Q: The target is the cell envelope integrity protein TolA from Rhizobiaceae.

Target sequence: MWPLRGIVLVAASFAMAVTASAETKADRIVKILSATIPSCWAMPAPPEGQKADPFSVSFKLTPDGSVKSRPTAGKEPASDYERMTIESGVRAILRCAPYSALVTSGLPYEDWKDITIHFDPSQTDF

Starting minibinder: MDVFEEIKEYRRSKGKKILWLMYIELDSNPEQPNVIVKTEDDKKPKFFKYEKDKDGDPKFYKEIN

Computed backbone of the complex, before any changes:
């Protein structure tokens, strides 16, 4: 007696839902900033054997895209190189102002008025 | 593991030397997974959206720049 082998699930339909996320307002804001802020950042070259740890800089924008006040660093520097690197991040935020692309984007001001940039310069070890 | 450390590990496994990383946090939506990466090989920084698969491993980043 030869039993018929019912392989019913040969097509495991792997509906691979590649989750195509719809672009959010936050995604659009971050895309604008990511096209802008890196071009304004002149990271200081590290002296031999020196590193700077990751740091953050927070800032507030006005509705016209200007920076309200001097951006605030999230840490105290541990070295002169780290101080220079943190200051370079602050200068990048100021140098890119006014953020006209945010103003003309039509995106809600309340969504982009308060920003923190996280910098990690520590991988420049040669 | 934070987003910087996961990206460093992933890029290092691909044999690329990272020079710096940056990511942007909006107070209105602080859990936005993004990263900007400058590598030694590339003249310009690249922007990625960061995603994980069901096993917690990084999957393909979408370059926007």

All structures and binding outcomes here are computed predictions, with no measurements behind them.

The first mutant has Y23F, L26K and F47Y. Binder Y23 pairs backbones with target H118, L26 rests on target A26, I29 and V30, and F47 on target V30 and S34. Is binding impaired?

A: Yes, it is predicted to be, so the starting design remains the reference for comparison. K26 leaves target V30 and hydrogen-bonds to the backbone of target D111 and D114, while binder D27 loses its hold on D114. Lysine may suit this nonpolar patch poorly, though no change is isolated.

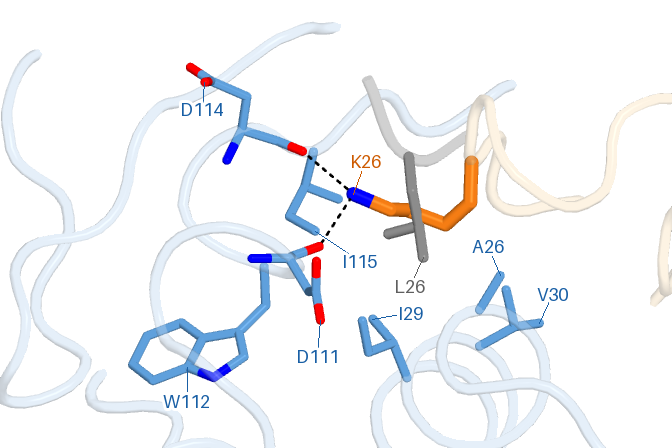
L26K near target A26, I29, V30, D111 and D114, with the old side chain gray, the new one orange and target residues blue. Throughout, dashed lines are the polar contacts of just the one model drawn; the text goes by what most predictions agree on, which may be fewer bonds.

Q: Binder L19 grazes target D120, P121 and Q123, and Y23 lies against target H118. What's the binding outcome of L19I with Y23F?

A: No meaningful shift is predicted, and neither change is kept. I19 stays peripheral and F23 retains the H118 contacts, suggesting that the tyrosine hydroxyl is dispensable here.

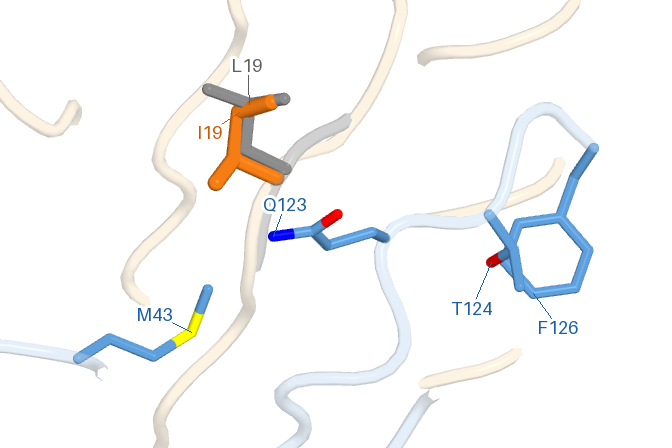
L19I beside target M43, Q123 and T124.

Q: Binder L26 covers target A26, I29 and V30, I36 meets target S34 and P38, and E40 has no lasting partner. Do L26W, I36H and E40Y tend to improve or spoil binding?

A: They are predicted to spoil it badly. The mutant cannot be placed reliably on the target, so crowding by tryptophan or added polarity from histidine is only a guess.

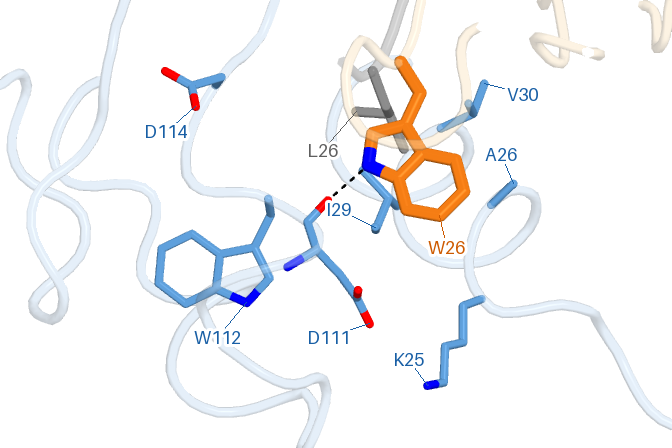
L26W with target A26, I29 and V30.

Q: Binder loop residue I18 brushes target Q123 and T124, while strand residue L21 lies against target D120 and pairs with its backbone. Do I18V and L21S make a better or a worse binder?

A: A far better one, by prediction, and it becomes the reference. V18 forms backbone hydrogen bonds with target T124, S21 keeps the D120 pairing, and binder F4, K8 and K17 gain contacts with target P54, S122 and Q123, respectively. The smaller side chains may together let this stretch of target settle closer.

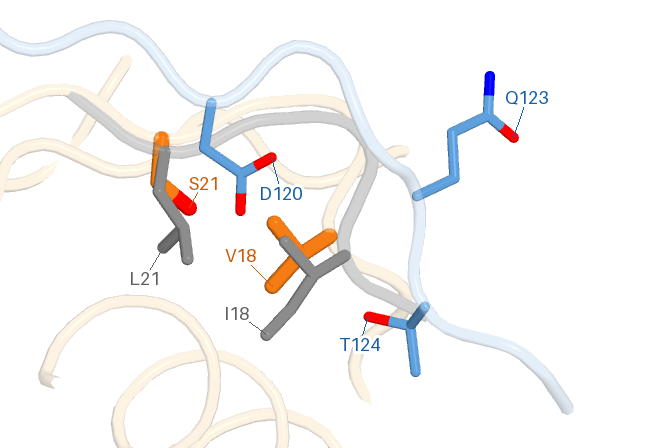
L21S and I18V alongside target D120, Q123 and T124.

Q: Binder K8 bonds with target D120 and S122, W20 touches target P38, W41 and M43, and I24 nestles among target V30, L33, S34 and I117. Is binding impaired by K8L, W20F and I24M?

A: Yes, severely in the prediction, and no dependable complex emerges. Removing a salt bridge while reshaping two hydrophobic contacts may be too much at once.

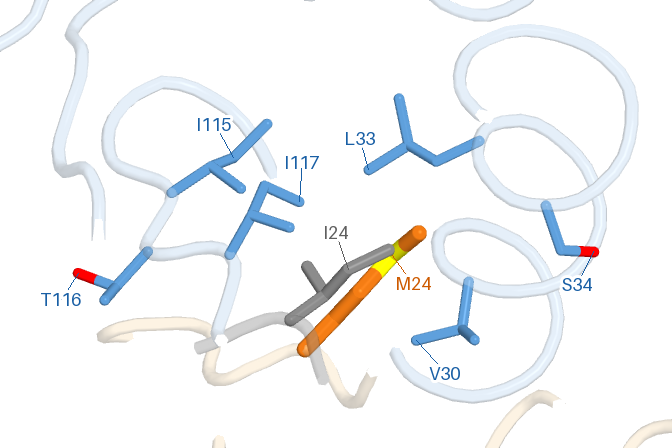
I24M among target V30, L33, S34 and I117.

Q: Binder L19 now touches target Q123, I24 fills its hydrophobic pocket, and binder D27 pairs backbones with target D114. What comes of L19F, I24D and D27I?

A: A large predicted reduction, with no trustworthy placement to read contacts from. Burying aspartate's charge among nonpolar side chains is one plausible cause.

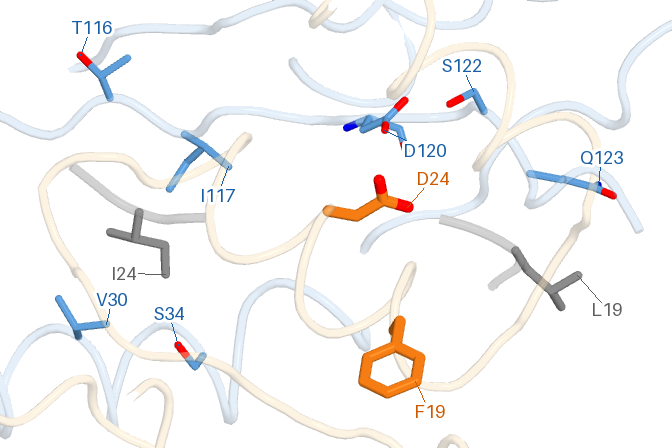
I24D and L19F, with the mutant laid onto the reference's pose, near target V30, I117 and Q123.

Q: Binder E25 pairs backbones with target T116 and hydrogen-bonds to target H118, while I36 contacts target S34 and P38. Do E25T and I36L improve or spoil binding?

A: They seem to do neither in the model, so the reference stands. T25 preserves those bonds and L36 still reaches P38, so position 25 apparently needs no negative charge.

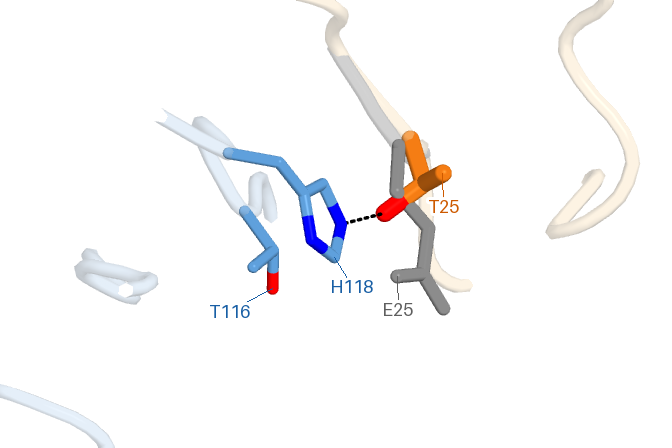
E25T next to target T116 and H118.

Q: Binder I24 and L26 together cover the target helix around I29, V30 and L33. Is the binder better or worse with I24R and L26Q?

A: Much worse, as modelled. R24 reaches the backbone of target D111 and D114, Q26 shifts to that of target D114 and T116, and binder D27 loses its backbone pairing. The new hydrogen bonds probably cannot repay the disturbed hydrophobic fit.

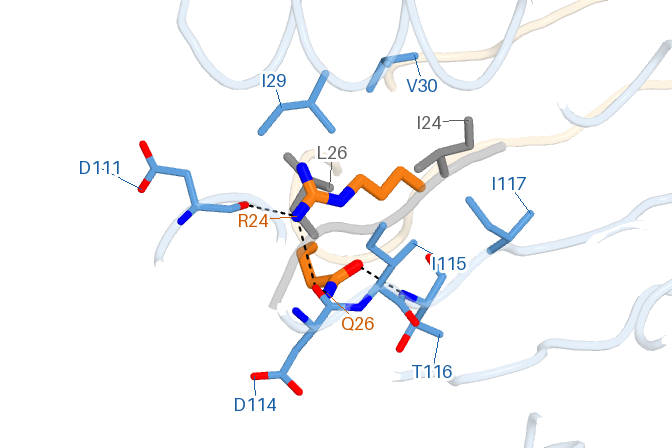
I24R and L26Q amid target V30, D111, D114 and T116.

Q: Binder F47 now leans on target K31, while P33 and D57 have no stable target contact. Do P33K, F47L and D57N impair binding?

A: Not at all; predicted binding is enhanced, and this is the new reference. L47 touches target K31 and S34, and binder E63 gains a salt bridge to K31. Leucine may fit the helix better, but the other changes, despite lacking steady contacts, make the binder more positive and could contribute.

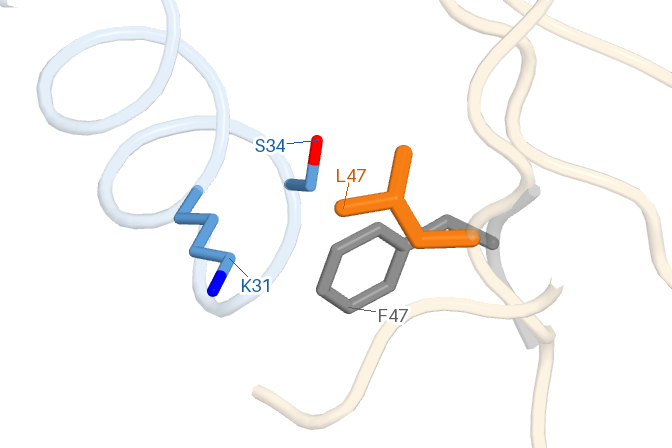
F47L against target K31 and S34.

Q: Binder K8 forms a salt bridge with target D120, and K49 another with target D27. What's the outcome of K8R with K49Q?

A: A predicted improvement, and both changes join the reference. R8 keeps its bridge and lies against target S122, while Q49 only skims target D27. Arginine's broad charged group may suit this site, although its effect is not separated from that of K49Q.

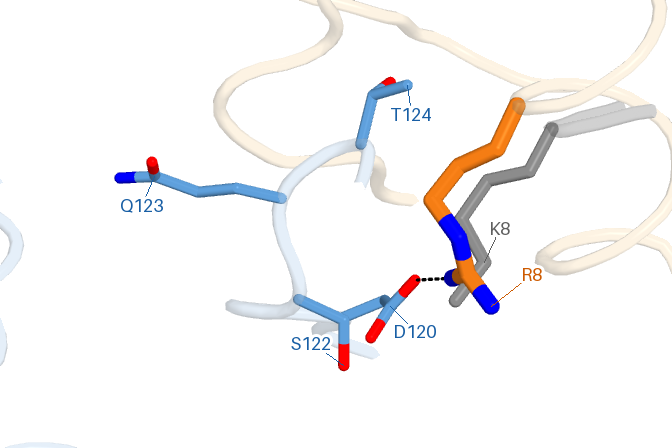
K8R near target D120 and S122.

Q: In the binder's loop, K16 lightly touches target T124 and K17 rests on target F126. Do K16S and K17T tend to help or spoil binding?

A: They are expected to spoil it greatly. S16 remains marginal and T17 still meets F126, so the contacts don't explain the drop. Losing positive charge near the target's acidic end might matter.

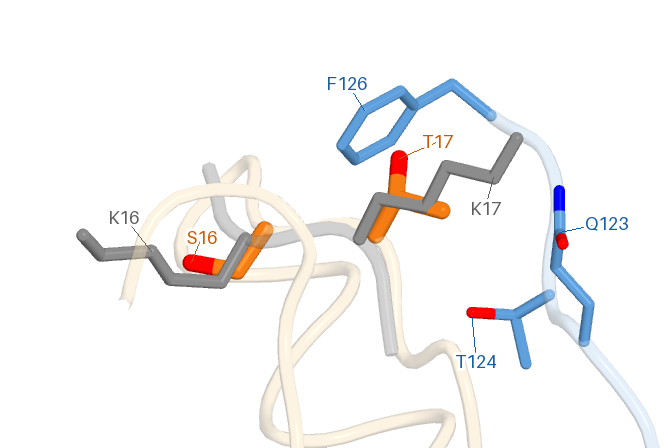
K17T and K16S beside target Q123, T124 and F126.

Q: Binder L26 sits on target A26, I29 and V30, and K33 now has a salt bridge to target D27. Do L26D and K33G give a better or a worse binder?

A: A worse one, by prediction. D26 retains only target A26, the bridge disappears, and binder I24 and D27 lose contacts too. As with lysine and glutamine, a polar residue at 26 seems to unsettle the end of the strand.

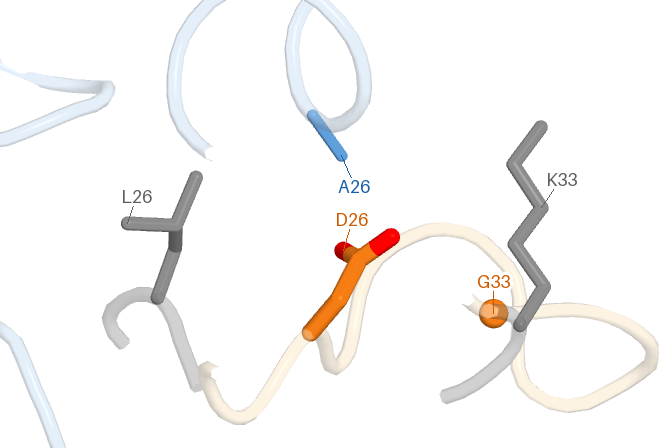
L26D and K33G near target A26, with the old binder laid onto the new pose.

Q: Binder K17 contacts target F126, and I24 contacts target V30, L33, S34 and I117. Is binding impaired by K17D and I24P?

A: Yes, the predicted loss is large. D17 leaves F126, and P24 gives up S34 and I117. Proline generally suits strands poorly, and the charge reversal may add to the cost.

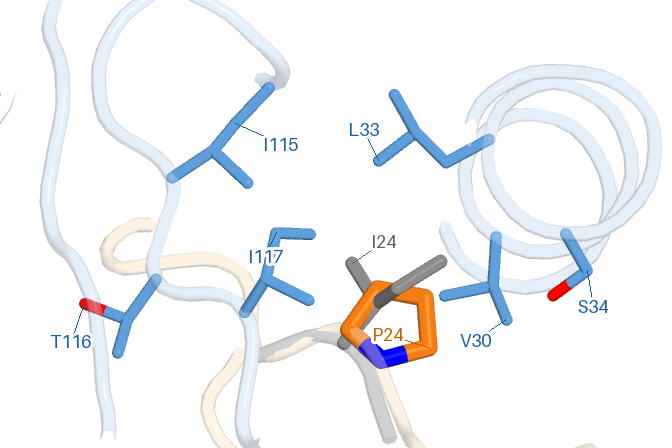
I24P facing target V30, L33, S34 and I117.

Q: Binder helix residue R12 touches target T124, and L47 touches target S34. What results from R12F with L47I?

A: A steep reduction in computed binding. I47 keeps its contact, but F12 has no steady partner, and binder R8, K17 and V18 each lose a contact with the target's tail. A looser grip there is a likely explanation.

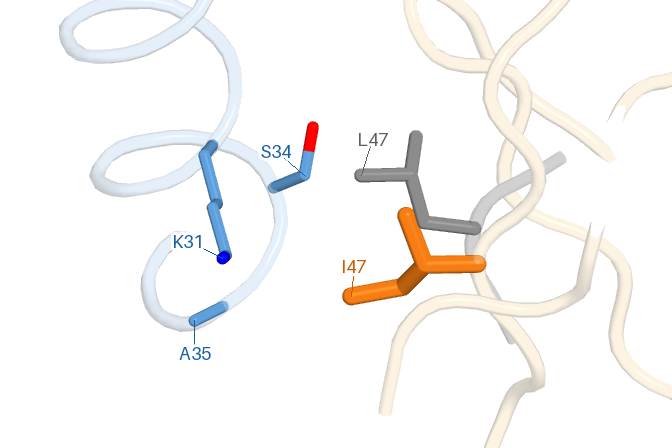
L47I by target K31, S34 and A35.

Q: Binder M22 lies among target I37, P38, W41, I117 and F119, while Y23 rests on and hydrogen-bonds to target H118. Do M22F and Y23D improve or spoil binding?

A: They spoil it considerably in the prediction. F22 loses I37, and D23 keeps the backbone pairing but drops the additional hydrogen bond to H118. A rigid ring may fit worse than flexible methionine, and aspartate may cover histidine poorly.

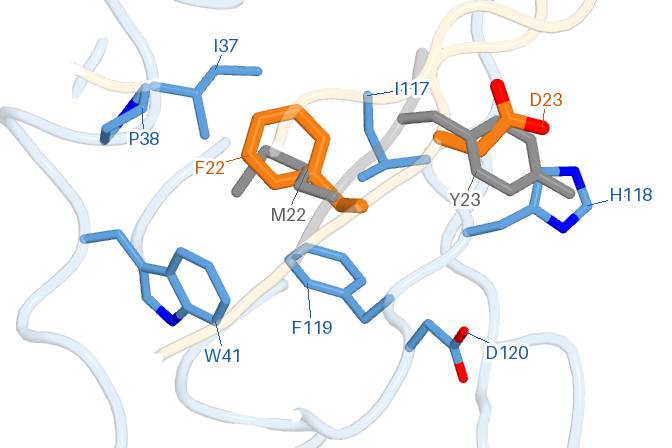
M22F and Y23D with target I37, W41, H118 and F119.

Q: Binder E25 bonds with target T116 and H118, and N34 sits against target V30. Is the binder better or worse with E25F and N34A?

A: Far worse, as predicted. F25 still pairs with T116, but the side-chain hydrogen bonds linking binder positions 23 and 25 to H118 vanish, and A34 scarcely reaches V30. Either loss could be responsible.

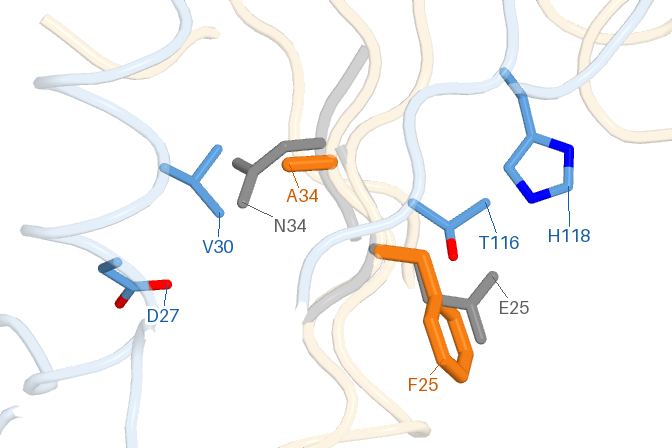
E25F and N34A near target V30, T116 and H118.

Q: Binder M22 occupies the patch around target W41, and binder D27 pairs backbones with target D114 despite their like charges. Do M22F and D27P impair binding?

A: Yes, modelled binding is impaired. F22 keeps methionine's partners this time, but P27 loses the backbone bond, and binder I24 and L26 lose some packing. Proline, rigid and lacking an amide hydrogen, may fray the pairing.

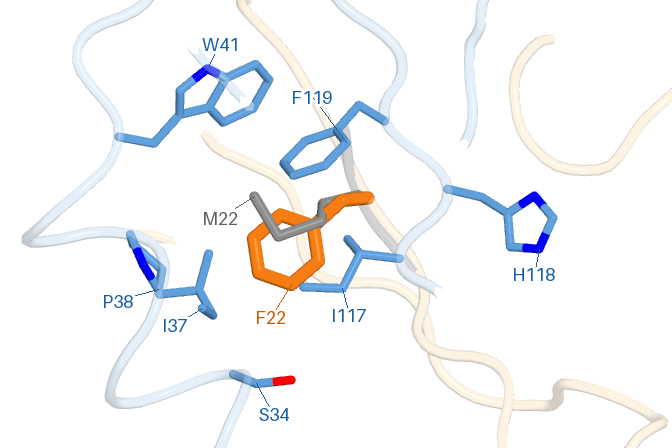
M22F among target I37, P38, W41 and F119.

Q: Binder R8 forms a salt bridge with target D120 and touches target S122, while L19 only skirts the target's M43 and tail. What's the outcome of R8Y with L19Q?

A: A large predicted reduction. Y8 hydrogen-bonds to D120 and touches target T124, which binder R12 loses, while Q19 stays peripheral. The missing salt bridge is a plausible cause.

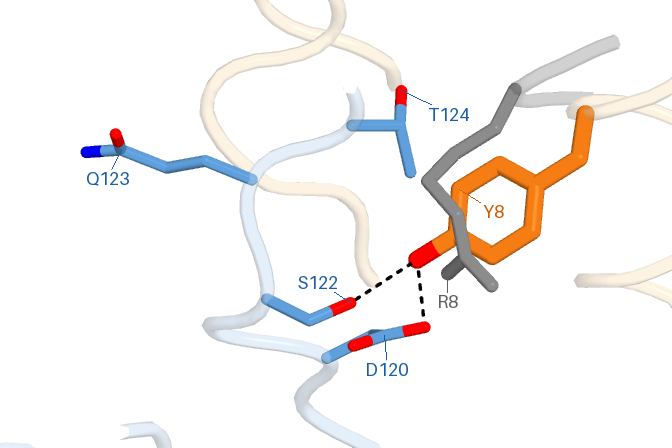
R8Y beside target D120, S122 and T124.

Q: Binder Y23 engages target H118, and I24 sits between target V30, L33, S34 and I117. Do Y23H and I24L tend to improve or spoil binding?

A: They are predicted to spoil it sharply. L24 keeps the same partners, H23 loses the additional H118 hydrogen bond, and binder K33 loses its salt bridge. Other contacts appear, including a bridge from binder K17 to target D125, so the size of the drop is not well explained.

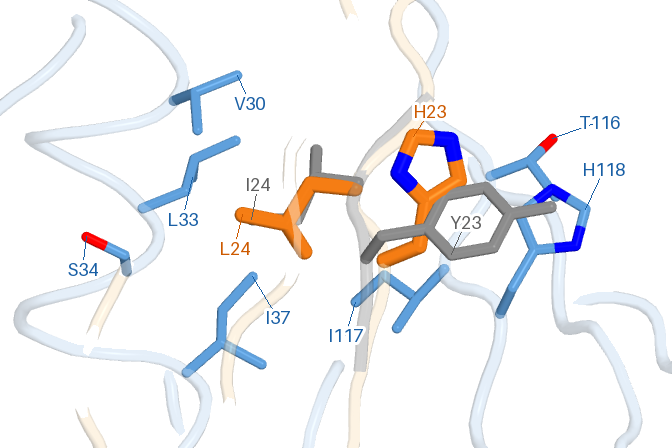
I24L and Y23H with target V30, L33, I117 and H118.

Q: Which design is best overall?

A: The reference carrying K8R, I18V, L21S, P33K, F47L, K49Q and D57N. Its interface is confidently modelled, and it is predicted to bind far better than the start.

Its sequence is: MDVFEEIREYRRSKGKKVLWSMYIELDSNPEQKNVIVKTEDDKKPKLFQYEKDKDGNPKFYKEIN

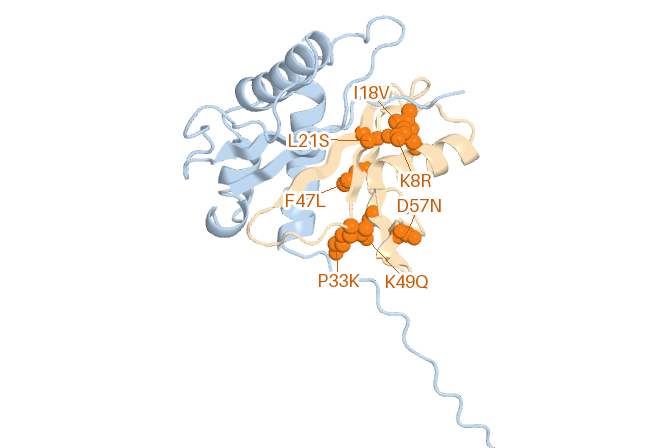
The whole final complex, with the target pale blue, the binder pale orange and side chains that differ from the start as orange spheres.

Q: What does this target want from a binder?

A: The predictions favor a strand whose positions 21, 23, 25 and 27 pair backbones with target D120, H118, T116 and D114. Between them, hydrophobic binder W20, M22, I24 and L26 cover the target surface from M43 and W41 to A26. An aromatic ring at 23, tyrosine or phenylalanine, and a hydrogen-bonding residue at 25, glutamate or threonine, suit target H118.

Near the target's tail, they favor the compact binder pair V18 and S21, a positive residue at 8 facing target D120, and keeping binder R12, K16 and K17. Leucine at binder 47 suits the helix near target S34.

Because the changes come in groups, individual blame is uncertain. Still, the predictions argue against charged or polar residues at binder 24 and 26, proline at 24 or 27, bulky rings at 22, 25 or 26, and removing positive charge beside the target's tail.